Biochemist: The target is a eukaryotic NAD(P)H dehydrogenase (quinone).

Target sequence: MYGHVYKLAQKVAEGVEASGCTVKFFQVPETLPEEVLAKMGAPPKPDVPVITAEQMKEADAFLFGLPTRFGSIPAQMRSFLDSTGGLWTAGALVGKPAGVFFSTGAQNGGQETTAYTMVPFFVHQGMPFVPLGYQAGEEMFNMTEVHGASPYGAGTIAGKDGSRQPSELELKVAETQGRTFGAFVARLQ

Starting minibinder: RRSGKRREDMTPEELREFLASIKIVIIMDISDQYVVFIPLPGNEIEVQVFNGGDFLIKTRRIQQ

Computed backbone of the complex, before any changes:
Amino acid sequence: MYGHVYKLAQKVAEGVEASGCTVKFFQVPETLPEEVLAKMGAPPKPDVPVITAEQMKEADAFLFGLPTRFGSIPAQMRSFLDSTGGLWTAGALVGKPAGVFFSTGAQNGGQETTAYTMVPFFVHQGMPFVPLGYQAGEEMFNMTEVHGASPYGAGTIAGKDGSRQPSELELKVAETQGRTFGAFVARLQ
Amino acid sequence: RRSGKRREDMTPEELREFLASIKIVIIMDISDQYVVFIPLPGNEIEVQVFNGGDFLIKTRRIQQ
């Protein structure tokens, strides 16, 4: 089964396409040893290319998909960010907007705090942070079902065992984030 | 700017081409939720996997 962030990312991409912009998916490099992945019984990864610094240099803007680990980004996302020293030296990301979307295991499971762990990276690279805010409208205030939508970005709550799939509400918010982010980036161009 | 024209002055085709030239990249960690148990000295790592991508790495003492 693909991860919850990947399912959100597909809807975010649909939103970006709806704005008229071009979108591409990338994953960060895997850092778990192959023998650990085998013990996990991990399914084959989806056919998503691994991001490189050159690909970041060529892009106009970024949306980061973040599963959470104890209210922070995963070690392998951090490892990728640590590898961007050449981009930093070149100022290659300066002025390129960035947003976030995420998954947590539980309500109050670290959406806000995980988003904050990305902000210092944006600051040091010179990347404006672009929130979702309340652009998805009334669905963001829904009190009739559990959902992970937030003004920080789109989100989904996976449940303790990860069995809860993204809801229609959560996927619609993700699509809205992609669309409004694309529109925002287009205004800056 | 990118096109040299204001958006209001573009034909629909020019606007579509301008927007399509904008490249937005999604960078994600496709892993699901998991936790890792840091091994104590003399222990081996035990991995525990939950449905939906959560897993634990447990340790056991290895008798010598």

Structural biologist: Every structure and binding effect we discuss is a computed prediction, not a measurement.

Biochemist: What does the binder mutation p.Arg2Glu do?

Structural biologist: Predicted affinity is about the same, so the starting design remains the parent, the one we build on. Binder Arg2, in a loop, forms a salt bridge with target Asp60 and a hydrogen bond to target Gln189. Glutamate keeps neither, but binder Arg1 takes over the salt bridge, which may compensate.

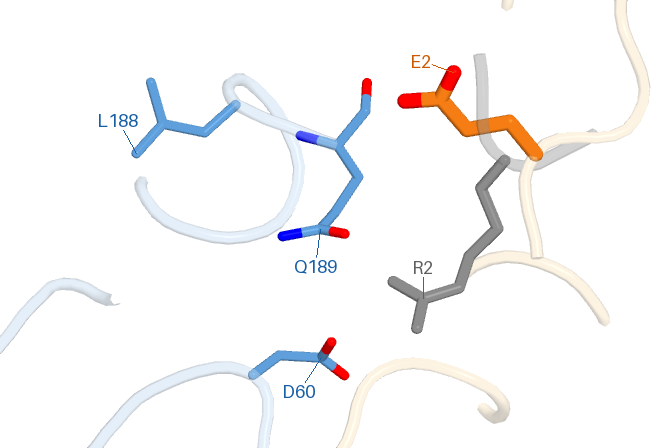
The p.Arg2Glu site, with the old side chain gray, the new one orange, and target Asp60, Leu188 and Gln189 blue. Here and below, any dashes link polar atoms that lie close in one sampled model; the text follows the consensus of the predictions, so the two can differ.

Biochemist: And p.Ile26Gly?

Structural biologist: It is expected to reduce affinity sharply and is dropped. Ile26, in the binder's first strand, pairs its backbone with target Lys24 and Phe26 and nestles against target Val12, Ala13, Val23, Phe25 and Phe101. The variant cannot be placed reliably, probably because glycine removes that hydrophobic packing and loosens the strand.

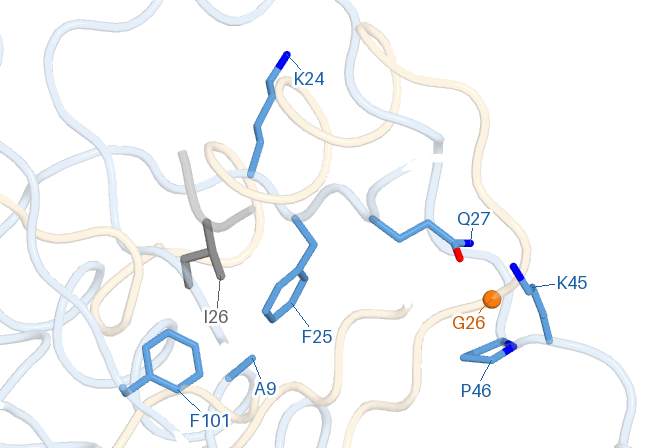
The p.Ile26Gly variant laid onto the parent's pose, near target Ala9, Phe25 and Phe101.

Biochemist: What about p.Asp32Ala/p.Val35Met?

Structural biologist: Predicted affinity hardly moves, and the parent stays. Binder loop residue Asp32 hydrogen bonds with target His4 and Arg69, whereas alanine only grazes the surface. In the binder's second strand, Met35 keeps valine's contact with target Phe70 and also reaches Arg69. The effects may cancel, or both may be small.

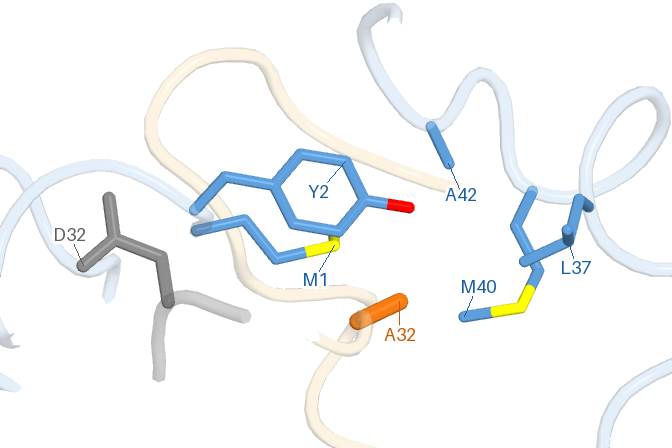
The p.Asp32Ala site, with the parent laid onto the new pose, near target Leu37, Met40 and Ala42.

Biochemist: How does p.Ile24Gln fare?

Structural biologist: Predicted affinity is far lower, so isoleucine stays. This first-strand residue sits among target Val16, Cys21, Ala61, Phe181 and Val185. No dependable pose emerges with glutamine, whose polar amide would presumably lack hydrogen-bond partners in such an oily pocket.

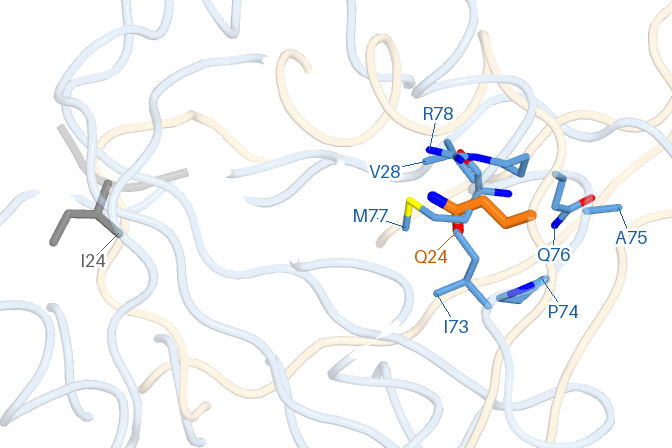
The p.Ile24Gln variant laid onto the parent's pose, with target Val28, Pro74, Gln76 and Met77.

Biochemist: What comes of p.Ile30Val/p.Gly52Gln?

Structural biologist: This pair is expected to enhance affinity, and it becomes the parent. Both positions lie in binder loops. The smaller Val30 retains target Gln27 and Pro46 but lets go of Tyr6 and Lys45. Where binder Gly52 has no lasting contact, glutamine lies against target Pro67, Ser103 and Thr104 and hydrogen bonds to Ser103. Nearby, binder Asn51 and Asp54 gain hydrogen bonds to the target backbone. That new patch is a plausible cause, though neither mutation is tested alone.

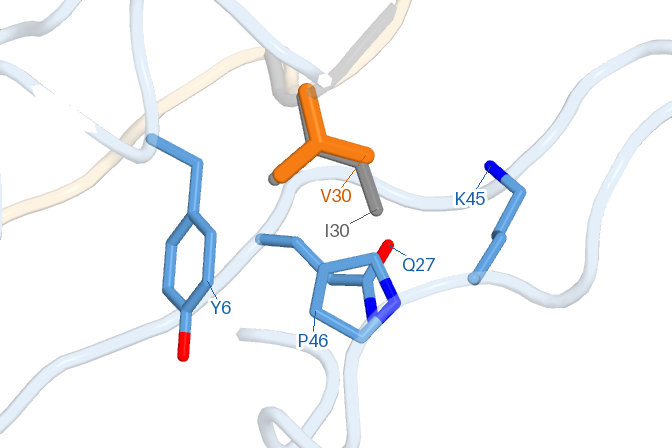
The p.Ile30Val site beside target Tyr6, Gln27, Lys45 and Pro46.

Biochemist: And p.Lys23Phe on that parent?

Structural biologist: Predicted affinity is much lower, and the mutation is discarded. Lys23, in the binder's first strand, bonds to target Asp60 through its backbone, and the variant has no trustworthy pose. An aromatic ring may be awkward beside that acidic residue, but backbone contacts alone do not explain the loss.

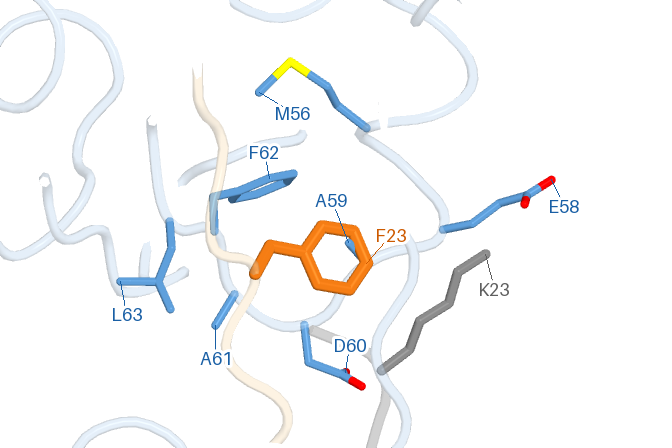
The p.Lys23Phe variant laid onto the parent's pose, near target Glu58, Ala59 and Asp60.

Biochemist: What about p.Arg2Val/p.Lys23Asn?

Structural biologist: Expected affinity is essentially unchanged, so the parent stands. Binder Asn23 preserves the backbone bonds to target Asp60, suggesting that lysine's charge is dispensable. Binder Val2 loses arginine's salt bridge and merely brushes target Gln189, another sign that position 2 contributes little.

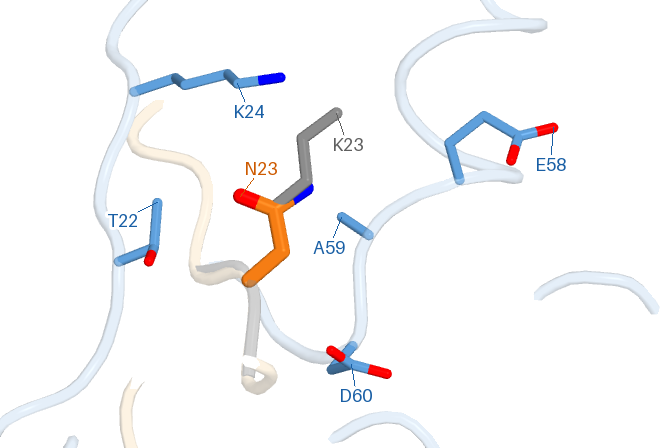
The p.Lys23Asn site with target Thr22, Lys24, Glu58 and Asp60.

Biochemist: What happens with p.Asp32Ala/p.Asp54Pro?

Structural biologist: This step leaves predicted affinity about level and is not carried forward. Binder Ala32 gives up aspartate's hydrogen bonds to target His4. Binder Pro54, also in a loop, still rests on target Phe70 but loses the bond to its backbone. New hydrogen bonds from binder Ser31 and Gly53 to target Arg69 and Thr68, respectively, may make up the difference.

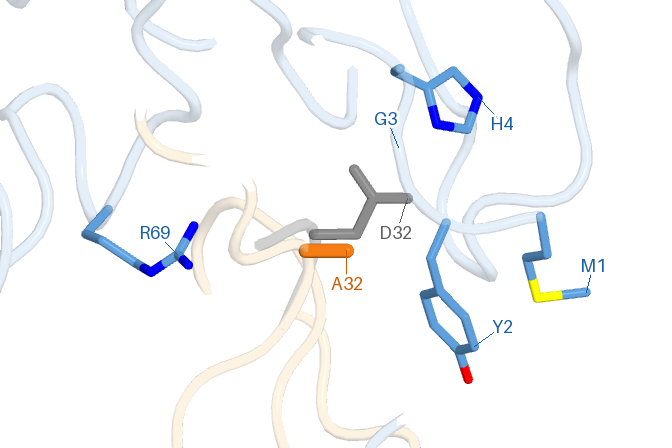
The p.Asp32Ala site with target Tyr2, Gly3, His4 and Arg69.

Biochemist: And p.Arg60Phe?

Structural biologist: Predicted affinity is higher, making this the parent. Arg60, in the binder's fourth strand, has no stable partner on the target. Phenylalanine settles against Val36, Lys39 and Met40 of a target helix. The ring probably suits the nonpolar surface formed by valine, methionine and lysine's carbon chain. Binder Gln52 also gains hydrogen bonds, while binder Asp54 loses its bond to target Phe70.

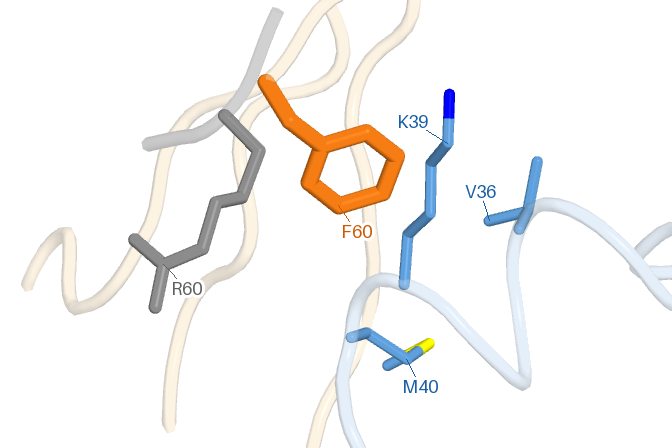
The p.Arg60Phe site beside target Val36, Lys39 and Met40.

Biochemist: How about p.Ile24Trp/p.Met28Ser?

Structural biologist: Together they are expected to reduce affinity greatly, and neither is kept. Binder Trp24 touches more of the target pocket than isoleucine does, adding Val23, Phe62, Leu63 and Gly182, but may crowd it. Along the same strand, Ser28 keeps its backbone pairing yet loses methionine's packing against target Val5, Tyr6 and Ala9. Overfilling one site, emptying the other, or both could be responsible.

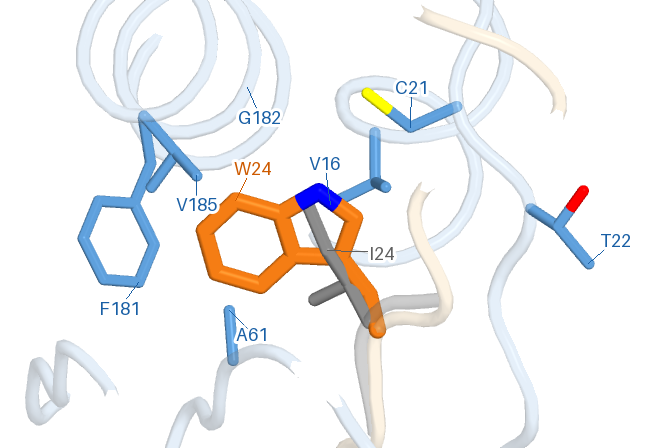
The p.Ile24Trp site among target Val16, Cys21, Ala61, Phe181 and Val185.

Biochemist: What does p.Ile24Met/p.Asp29Tyr give?

Structural biologist: Lower predicted affinity, so the parent is retained. In the parent, Asp29 of the binder's first strand pairs with the backbone of target Gly65 and hydrogen bonds to Gln76. Here the pose shifts: binder Tyr29 pairs with target Phe26 and Val28, while binder Met24 leaves the hydrophobic pocket and pairs with target Asp60. Each takes over its preceding neighbour's role, suggesting that the strand slips by one residue. Either mutation could drive that.

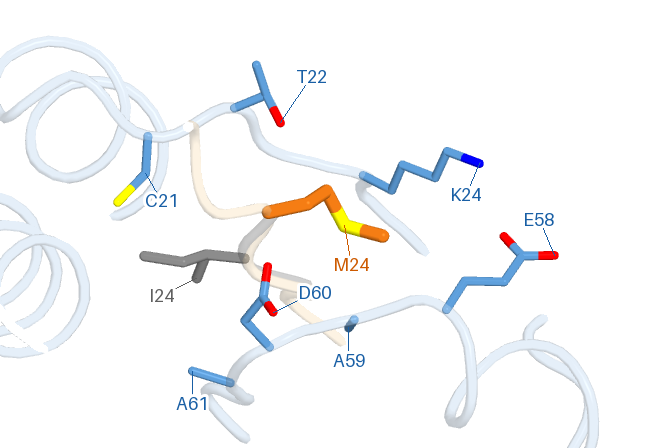
The p.Ile24Met site with target Thr22, Lys24, Glu58, Ala59 and Asp60.

Biochemist: And p.Asp29Ile/p.Val30Leu?

Structural biologist: The pair is expected to reduce affinity and is set aside. The pose shifts similarly. Binder Ile29 moves to target Val5, Tyr6 and Gln27, while binder Leu30 leaves valine's spot by target Pro46 for aspartate's former place near target Pro67, Pro74 and Gln76. Both shifted variants lack Asp29, so this polar residue may help set the register of a largely hydrophobic strand, although it is never changed alone.

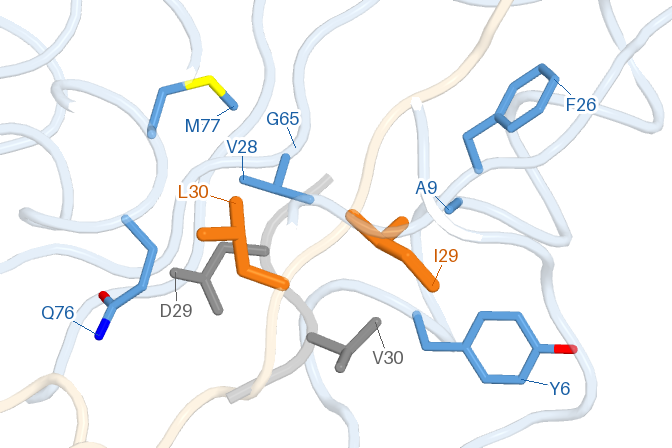
The p.Asp29Ile/p.Val30Leu sites with target Tyr6, Phe26, Val28, Gln76 and Met77.

Biochemist: What is the effect of p.Val25Ile/p.Val35Ala?

Structural biologist: Affinity is predicted to be higher, and both mutations join the parent. Ile25, in the binder's first strand, keeps valine's backbone pairing and its target neighbours Phe26, Ala59 and Phe62, perhaps filling the space more snugly. Binder Ala35 still touches target Leu32 but no longer Met40, and binder Asp54 regains its bond to target Phe70. These contacts do not clearly explain the gain or assign it to either mutation.

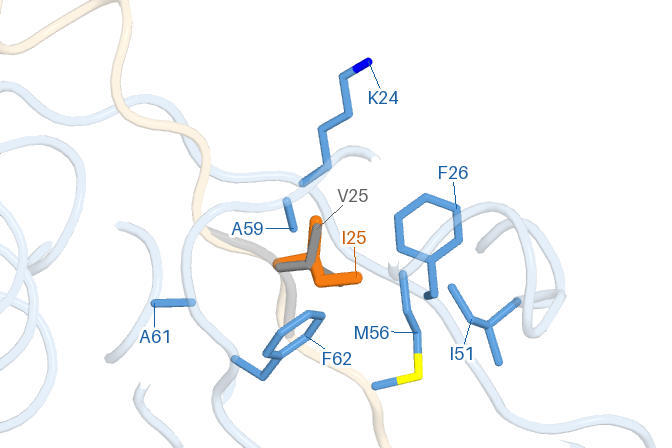
The p.Val25Ile site among target Phe26, Ile51, Ala59 and Phe62.

Biochemist: What about p.Ile22Asn/p.Asp54Ala?

Structural biologist: Predicted affinity is lower, leaving the parent in place. Just before the binder's first strand, Asn22 keeps isoleucine's backbone bond but puts a polar amide against target Cys21, Val185 and Ala186, a likely mismatch. Binder Ala54 loses aspartate's contact with the positively charged target Arg69 and its bond to the Phe70 backbone. Since proline is tolerated at 54 in an earlier pair, position 22 is the stronger suspect, though unproven.

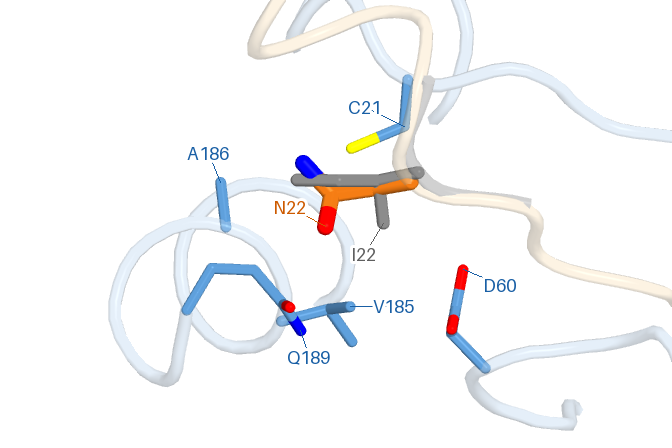
The p.Ile22Asn site with target Cys21, Val185, Ala186 and Gln189.

Biochemist: And p.Tyr34Phe/p.Gln52Ser?

Structural biologist: No real change in affinity is expected, and the parent holds. Phe34, in the binder's second strand, keeps tyrosine's contact with target Arg69 and adds Phe70. Binder Ser52 loses glutamine's hydrogen bonds to target Thr68 and Ser103 and only skims the surface. Added aromatic packing may compensate, or those bonds may matter less than they appear to.

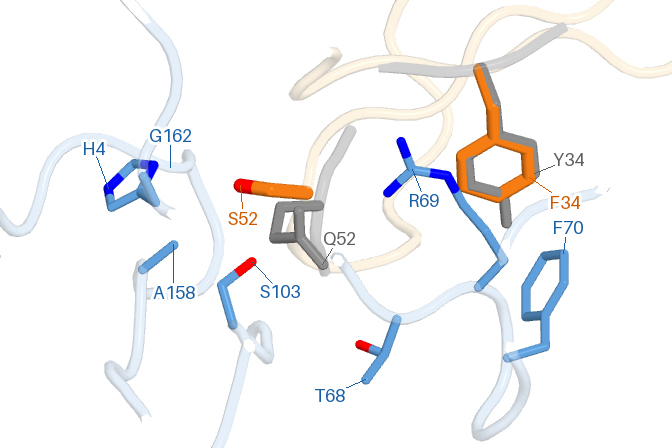
The p.Tyr34Phe/p.Gln52Ser sites with target Thr68, Arg69, Phe70 and Ser103.

Biochemist: Which design comes out best overall?

Structural biologist: The one carrying p.Val25Ile/p.Ile30Val/p.Val35Ala/p.Gly52Gln/p.Arg60Phe. Its predicted affinity is far higher than the starting design's, and its interface is modelled with confidence.

Final sequence: RRSGKRREDMTPEELREFLASIKIIIIMDVSDQYAVFIPLPGNEIEVQVFNQGDFLIKTFRIQQ

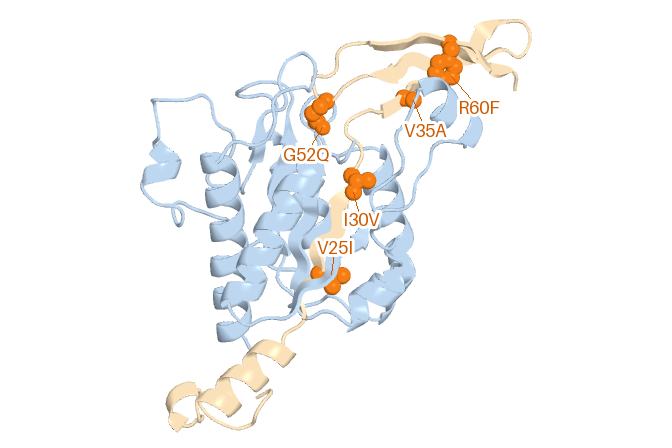
The whole final complex, with the target pale blue, the binder pale orange, and side chains that differ from the start as orange spheres.

Biochemist: So what does this target want from a binder?

Structural biologist: The predictions favor a binder strand, residues 23 to 29, that pairs with the target backbone on both sides and buries hydrophobic side chains. Isoleucine suits 24 and 26, and the best design also has it at 22, 25 and 27, followed by Met28 against a target helix and a polar Asp29 that may hold the register. Beyond that strand, they favor phenylalanine at binder position 60, against target Val36, Lys39 and Met40. Binder Ile25 with Ala35, and Val30 with Gln52, are supported only as pairs, while positions 2 and 32 appear tolerant.

In the binder, the predictions argue most directly against glycine at 26, a polar side chain at 24 and an aromatic ring at 23. Paired mutations also caution against enlarging 24, shrinking 28, making 22 polar or replacing Asp29 with a bulky hydrophobic residue.